User: The target is the transcriptional activator HlyU from Alphaproteobacteria, and the binder is an antibody Fv.

Target sequence: MSLFAKLFGGKSKPDATPKPESKPELYAADFRIFVEPIKEANGYRVAARIEKDIDGVTKTHMMIRADTMSSEDDARVASLHKAQVFIDQMGDGIFG

Starting design: VH: QITLKESGPTLVKPTQTLTLTCTFSGFSRVTSGTAESWIRQPPGKALEWLASIDWNDKIFYNPSLKSRLTVTKDTSKNQVVLTMTNMDPVDTATYYCARNEDDAFAYWGQGTLVTVSS VL: DIQMTQSPSSLSTSVGDRVTITCRASQDIRFGLAWYQQKPGKAPKLLIYDADKLASGVASRFSGSGSGTDFTFTISSLQPEDVATYFCQQSFKFPFTFGQGTKLEIK

The two are predicted to dock like this:
Amino acid sequence: MSLFAKLFGGKSKPDATPKPESKPELYAADFRIFVEPIKEANGYRVAARIEKDIDGVTKTHMMIRADTMSSEDDARVASLHKAQVFIDQMGDGIFG
Amino acid sequence: QITLKESGPTLVKPTQTLTLTCTFSGFSRVTSGTAESWIRQPPGKALEWLASIDWNDKIFYNPSLKSRLTVTKDTSKNQVVLTMTNMDPVDTATYYCARNEDDAFAYWGQGTLVTVSS
Amino acid sequence: DIQMTQSPSSLSTSVGDRVTITCRASQDIRFGLAWYQQKPGKAPKLLIYDADKLASGVASRFSGSGSGTDFTFTISSLQPEDVATYFCQQSFKFPFTFGQGTKLEIK
Repeated sequence: MSLFAKLFGGKSKPDATPKPESKPELYAADFRIFVEPIKEANGYRVAARIEKDIDGVTKTHMMIRADTMSSEDDARVASLHKAQVFIDQMGDGIFG
Repeated sequence: QITLKESGPTLVKPTQTLTLTCTFSGFSRVTSGTAESWIRQPPGKALEWLASIDWNDKIFYNPSLKSRLTVTKDTSKNQVVLTMTNMDPVDTATYYCARNEDDAFAYWGQGTLVTVSS
Repeated sequence: DIQMTQSPSSLSTSVGDRVTITCRASQDIRFGLAWYQQKPGKAPKLLIYDADKLASGVASRFSGSGSGTDFTFTISSLQPEDVATYFCQQSFKFPFTFGQGTKLEIK
């Protein structure tokens, strides 16, 4: 079983990610993108947490991609752009 | 590692319904943004995306063909099935299944040529 | 739908030459562009994704650049095994669309 199967949205992230909540990027019709690349041995995994309030409930999706970058700044740029494309393609459908 | 193979008839008559099956094997675990897809290529022409089914089982169809297309998935058999109604000779093409990862078609089946002819 | 216009439609050049193929999108697709190689009778092979990222196992002589609407694919030194048709594809919005292809031959 790959380690990525344990990073799905809706599961609590234990203290292994102890940083304070980052400032979100607002995108298209009230989506909030928290750019959160994941530090790995050889770089940074492209990743973001995507949230939206729907009918009074905060919906969350943990976007995690196969791609990695050697610099954190490149991973942050890629994570934001991938999240924006994902939202454009899926809309509220990203929350299942 | 991941492999895909198309199966189904290679000759259909006009007006018939085409059913193609993509069988996939190997394992790639990405939590979002993956899709099993159908793409066709008429002889000597550009590739045309037909449909995708994503990791949440949401289905996307090419709007120009959506009234004729149905995609279903059988997870127990590792299969995605394309059904295309009312076939016409202009639908003669090589039909590929492909897996989209990270917004690119990273894995392709070998393709199957489907000829529509009376 | 986003139209992808690829240029040239065919190209004949010598081993060792630099090859450049361009692709233009009818609207901004950010970096959502891929390049594929297709040899006769074979499925396409992914070479470049996200405009400039080299796919795993692909030779370093292949590269891509661009963003927005104008994209370039380059082979730095043409090899005999690079004879193929090359396609761009936008992955930004449904429906995904492909360029018409560039047939590359050796002179």

Where does the antibody sit?

Model: It covers a helical stretch of the target from H81 to M90, the strand around H61 and the loop carrying A66, D67 and M69. The site mixes hydrophobic side chains, such as V85 and F86, with charged ones, such as K82 and D67. All structures and outcomes here come from computational prediction, and none has been confirmed by experiment.

Binder residues are marked HC for the heavy chain or LC for the light chain, and unmarked residues belong to the target. Numbering is sequential along each chain.

User: What does the first trial, HC D57G in CDR-H2, do?

Model: The prediction is essentially unchanged. Neither aspartate nor glycine keeps a steady contact with the target, so the side chain seems to contribute little. The starting design remains the incumbent, the best design so far, on which the next trial builds.

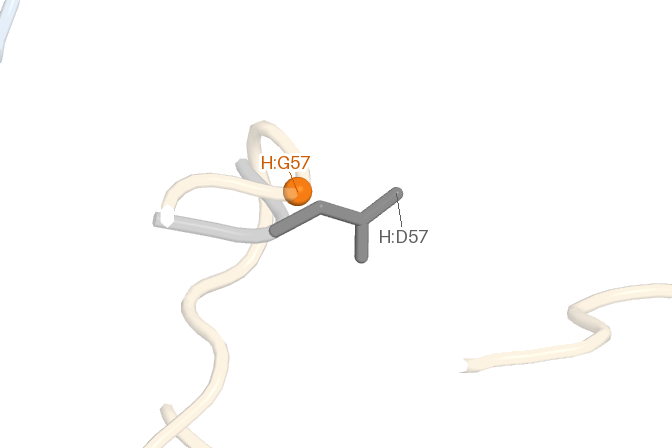
HC D57G has no target residue near enough to draw; close-ups show the old side chain in gray, the new one in orange and target residues in blue. The close-ups each come from a single predicted structure, whose polar contacts are dashed; the description keeps to bonds found in a majority of the models.

User: What about HC T31Y in CDR-H1?

Model: The modelled interface improves greatly. Threonine only grazes I64, whereas tyrosine lies against R45, I64, R65 and A66. Its neighbor HC S32 gains contact with M63 and backbone hydrogen bonds to I64 and R65, although HC F60 leaves M90. The ring probably fills open space and settles the loop against the target strand. This variant becomes the incumbent.

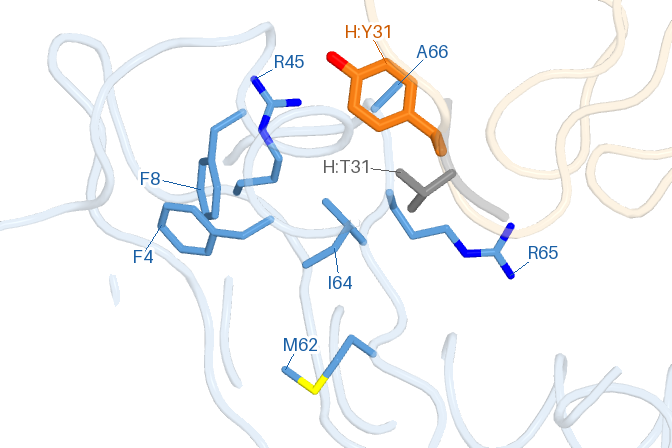
HC T31Y is shown with target residues including R45, I64, R65 and A66.

User: How does LC R30D in CDR-L1 fare?

Model: It comes out far behind in the prediction. Arginine hydrogen-bonds to Y27, rests on V85 and forms a salt bridge with D88, while aspartate merely brushes V85. A short, negative side chain presumably has neither the reach nor the charge for this patch.

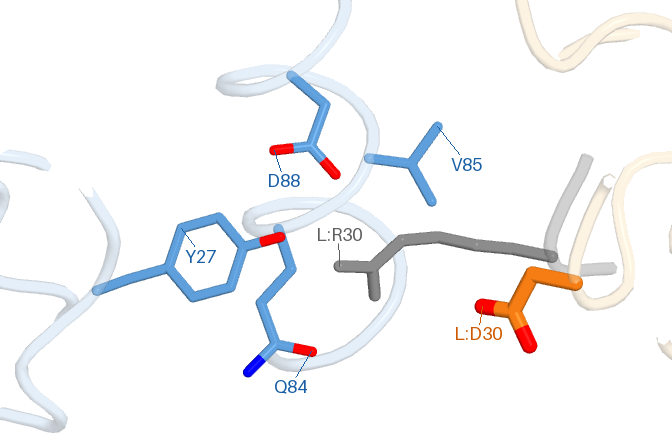
LC R30D is shown with target Y27, Q84, V85 and D88.

User: And HC R29L in CDR-H1?

Model: This mutation is computed to be unfavorable. Arginine pairs with E40, though it also sits near the like-charged R45, and leucine makes no lasting contact. Elsewhere, HC S32 loses F86, HC W55 loses M90 and HC D103 loses its hydrogen bond to Q89. Those shifts may matter more than the salt bridge, but the contacts do not settle the cause.

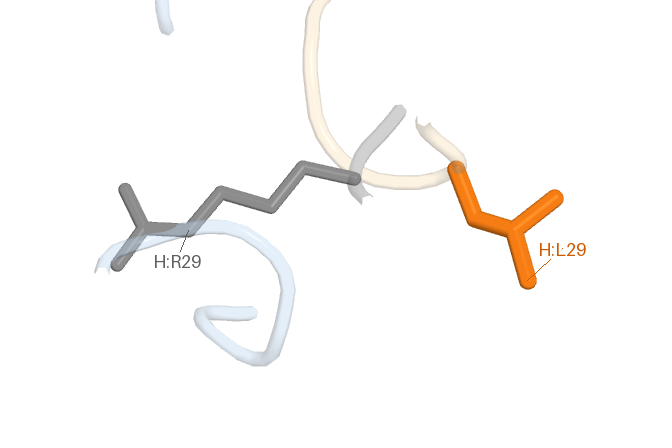
HC R29L is shown with the old binder laid onto the new pose and no target residue in drawing range.

User: What happens with LC R30S?

Model: The modelled interface deteriorates sharply. Serine keeps none of the arginine's contacts with Y27, V85 and D88. Since a neutral residue also fares badly, the aspartate result probably reflects the loss of arginine more than repulsion alone.

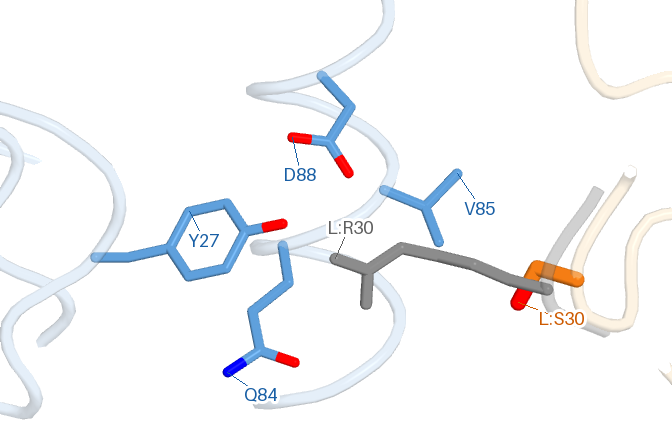
LC R30S appears beside target Y27, Q84, V85 and D88.

User: What is the effect of LC S91E in CDR-L3?

Model: It is expected to reduce affinity substantially. The backbone hydrogen bond to Q89 survives, but CDR-H3 loses hydrogen bonds from HC D102 to the A66 backbone and from HC D103 to Q89. A larger, negative side chain may disturb that already acidic loop.

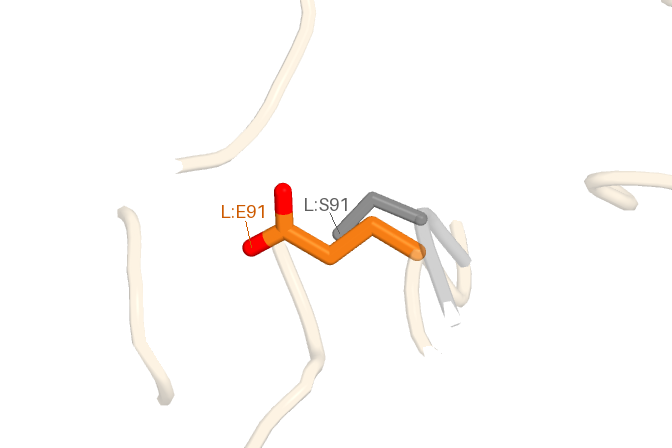
LC S91E is shown with no target residue close enough to draw.

User: How about HC G33Q in CDR-H1?

Model: It comes out behind in the prediction. Glycine hardly reaches R65 and F86, while glutamine lies against both and hydrogen-bonds to Q89. However, HC S32 loses its hydrogen bonds to H61 and R65 and its contact with F86. The added bulk seems to cost its neighbor more than it gains.

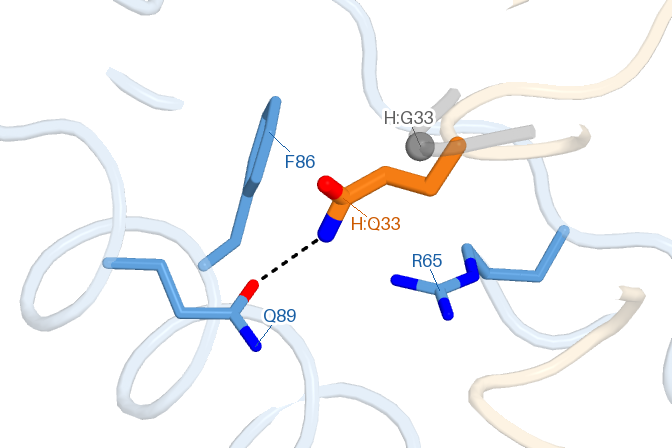
HC G33Q is shown with target R65, F86 and Q89.

User: What does LC D50E in CDR-L2 do?

Model: It is computed to be strongly unfavorable. Glutamate keeps the salt bridge with K82 and stays near D67, but lacks aspartate's close fit against K82. LC F31 also comes away from H81, K82 and V85. With the charge unchanged, the extra length is the likely problem.

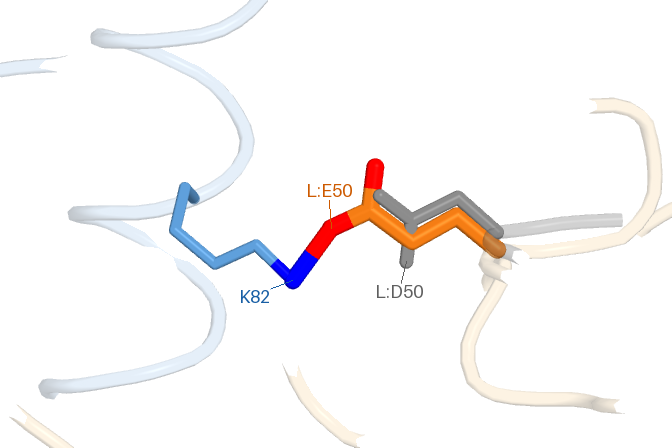
LC D50E appears beside target K82.

User: And HC S32A in CDR-H1?

Model: This trial falls far behind in the prediction. Serine hydrogen-bonds to H61 and the I64 backbone, nestles against M63 and F86, and uses its own backbone to bond with I64 and R65. The alanine variant cannot be placed reliably on the target, so its contacts are unknown. The missing hydroxyl is a plausible cause.

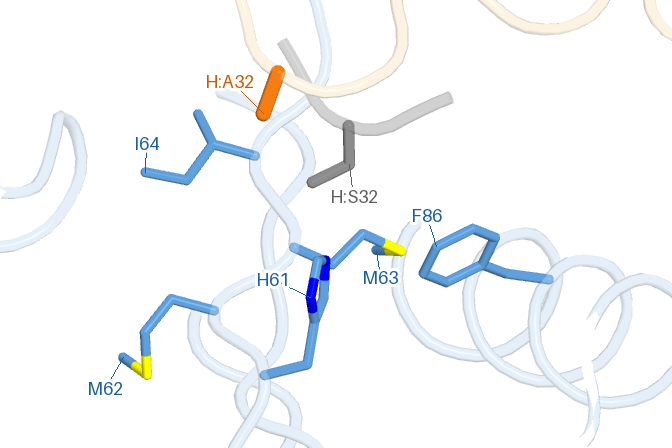
HC S32A is shown with target H61, M62, M63, I64 and F86.

User: How does LC F92Y in CDR-L3 fare?

Model: It is expected to enhance affinity. The ring still rests on V85 and D88, the backbone still bonds to Q89, and tyrosine adds a hydrogen bond to D88. Its hydroxyl appears to suit a spot where hydrophobic surface meets a carboxylate. The mutation joins HC T31Y in the incumbent.

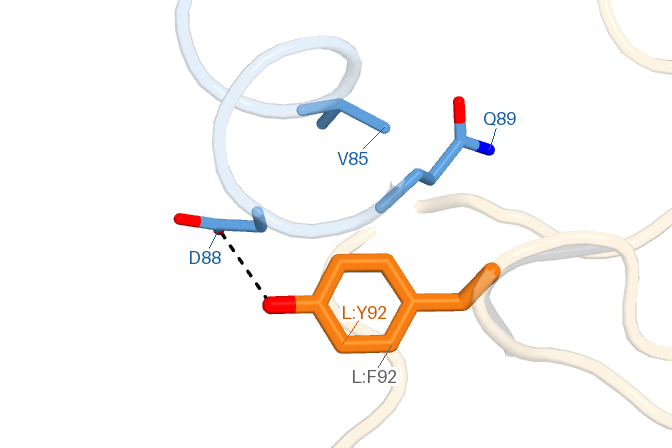
LC F92Y is shown with target V85, D88 and Q89.

User: What about LC D50Y?

Model: The modelled interface deteriorates greatly. Tyrosine touches K82 but cannot form the salt bridge, and CDR-H3 loses contacts with A66 and Q89. Removing the negative charge near D67 evidently does not compensate. Together with the glutamate trial, this suggests that the position needs both aspartate's charge and its compact size.

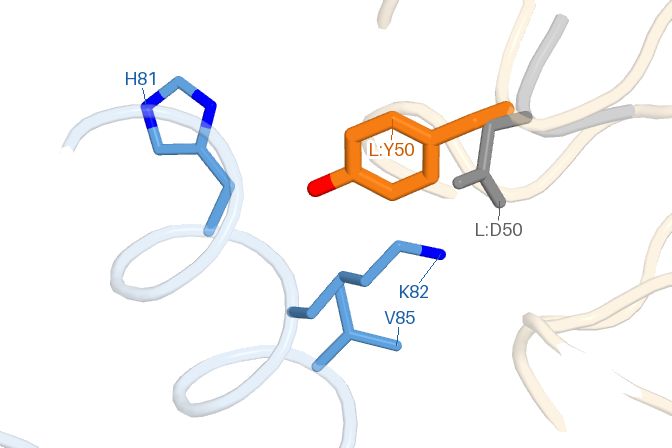
LC D50Y appears with target H81, K82 and V85.

User: What happens with LC G32V in CDR-L1?

Model: It comes out ahead in the prediction. Glycine has no stable contact, whereas valine meets V85. That hydrophobic pairing seems to outweigh losing the contact between HC F60 and M90 and the backbone hydrogen bond from LC Y92 to Q89. The incumbent now carries this mutation too.

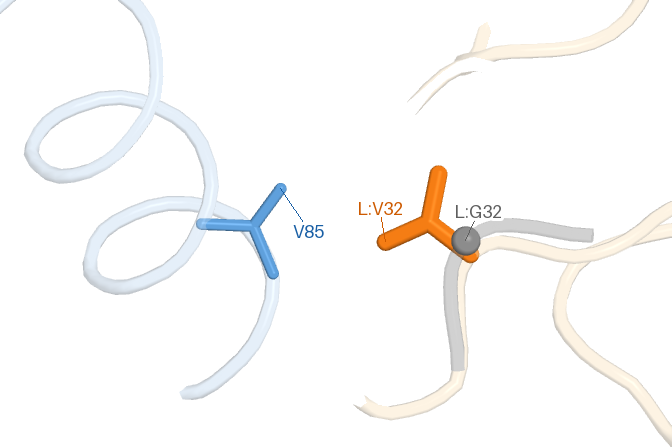
LC G32V is shown beside target V85.

User: What is the effect of HC S32Y?

Model: It is computed to be unfavorable. Serine's hydrogen-bond network gives way to simple contact with I64, and HC Y31 lifts off R45, I64 and R65. The ring is probably too large to sit where serine does. Taken with alanine, this points to a need for a small side chain bearing a hydroxyl.

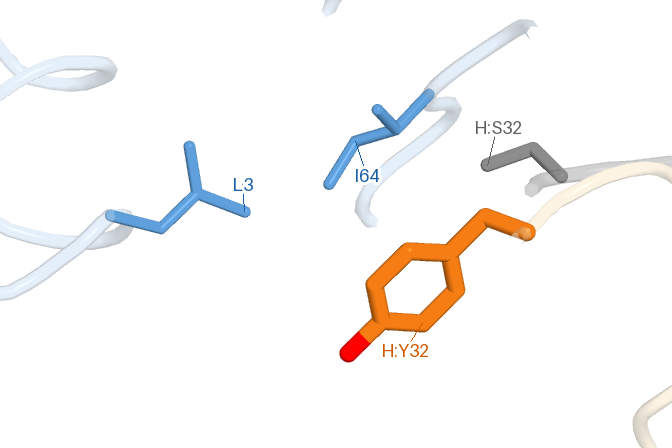
HC S32Y is shown with target L3 and I64, the old binder laid onto the new pose.

User: And HC W55Y in CDR-H2?

Model: It comes out about level in the prediction. Tyrosine keeps tryptophan's contacts with H61 and F86 but not M90, which HC F60 picks up. Either aromatic ring appears adequate, and the incumbent keeps tryptophan.

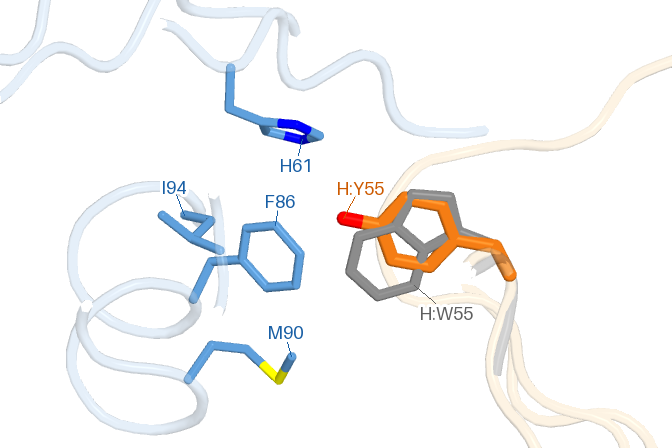
HC W55Y appears with target H61, F86, M90 and I94.

User: How does HC R29F fare?

Model: It is computed to be roughly neutral, so the incumbent stands. Phenylalanine has no steady target contact, which removes both the attraction to E40 and the like-charge approach to R45. Those effects may largely cancel.

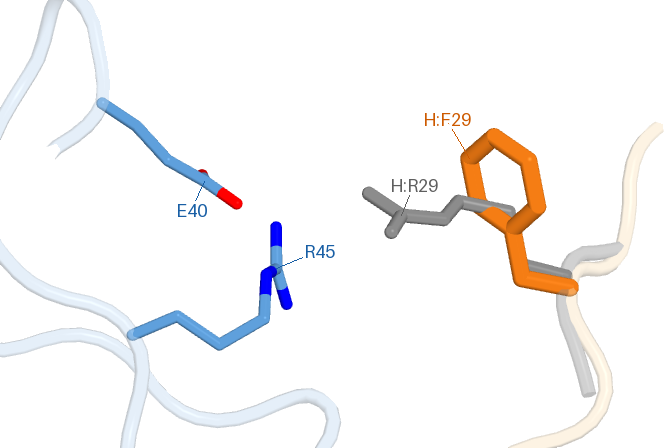
HC R29F is shown with target E40 and R45.

User: What about HC R29Q?

Model: Predicted affinity stays about the same, and arginine is retained. Glutamine likewise gives up E40 and avoids R45, with no changes elsewhere. The salt bridge therefore looks dispensable. Leucine's setback may stem from its wider disturbance, although that trial starts from an earlier incumbent.

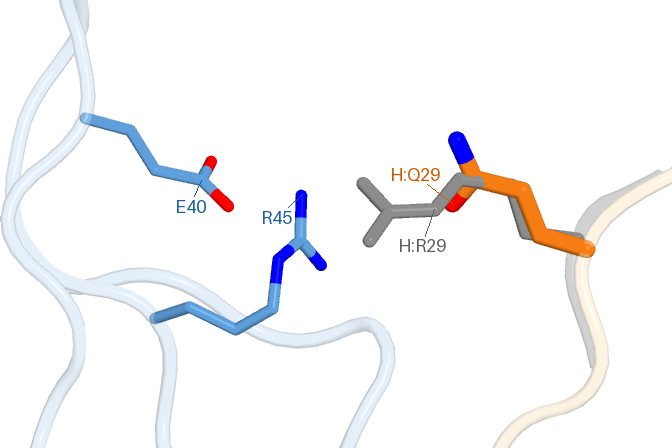
HC R29Q appears beside target E40 and R45.

User: What does the framework mutation LC Y49F do?

Model: The modelled interface holds about steady. Phenylalanine stays against D67 but loses the hydrogen bond to it, while LC K53 gains a salt bridge with D67, and HC D102 and LC D50 no longer sit close to its negative charge. These changes may offset one another, and the incumbent keeps tyrosine.

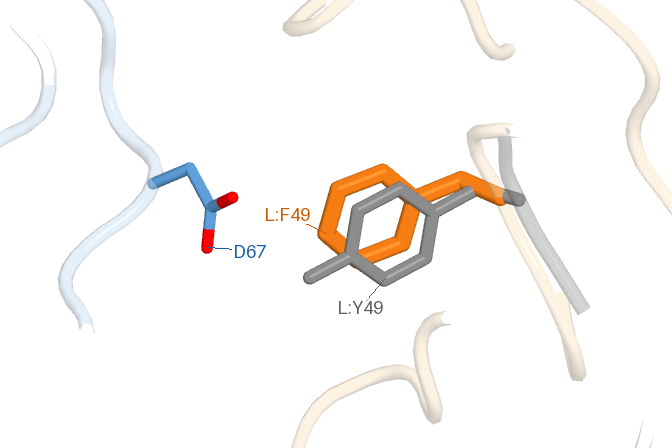
LC Y49F is shown with target D67.

User: Which design is best overall?

Model: The incumbent with HC T31Y, LC F92Y and LC G32V, which comes out far ahead of the start in the prediction and has a confidently modelled interface.

Final design: VH: QITLKESGPTLVKPTQTLTLTCTFSGFSRVYSGTAESWIRQPPGKALEWLASIDWNDKIFYNPSLKSRLTVTKDTSKNQVVLTMTNMDPVDTATYYCARNEDDAFAYWGQGTLVTVSS VL: DIQMTQSPSSLSTSVGDRVTITCRASQDIRFVLAWYQQKPGKAPKLLIYDADKLASGVASRFSGSGSGTDFTFTISSLQPEDVATYFCQQSYKFPFTFGQGTKLEIK

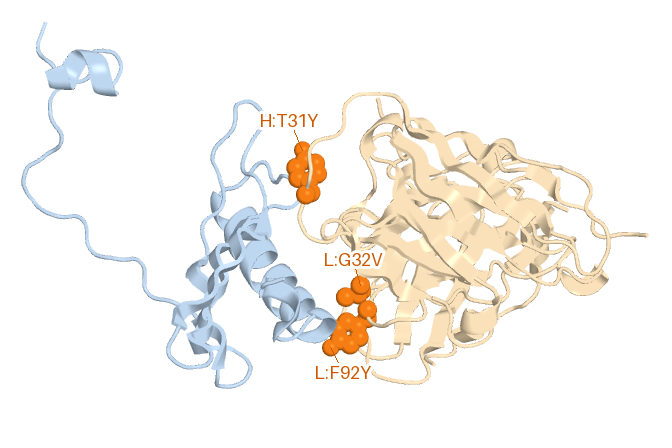
The whole final complex shows the target in pale blue, the binder in pale orange and the side chains that differ from the start as orange spheres.

User: What does this target want from a binder?

Model: Along the target strand and the loop after it, the predictions favor tyrosine at HC 31, covering R45 and I64 through A66, beside a small hydrogen-bonding serine at HC 32 and glycine at HC 33. Along the helix, they favor a long, positive arginine at LC 30 for Y27 and D88, a compact hydrophobic valine at LC 32 for V85, and tyrosine at LC 92 to cover V85 while bonding to D88.

Target K82 is best served by a short acid at LC 50. In CDR-H3, HC D102 bonds to the backbone of A66 and D67, and HC D103 pairs with R65 and K82, though no trial tests either directly. There is more latitude at HC 57, at HC 55 and LC 49 with the aromatic swaps tried, and at HC 29, leucine excepted.

The predictions disfavor shortening LC R30, lengthening LC D50 or replacing it with a ring, putting glutamate at LC 91, removing the HC S32 hydroxyl, and adding bulk at HC 32 or HC 33. Overall, they favor added contacts that leave the HC S32 network and the charge pairs with K82 and D88 intact.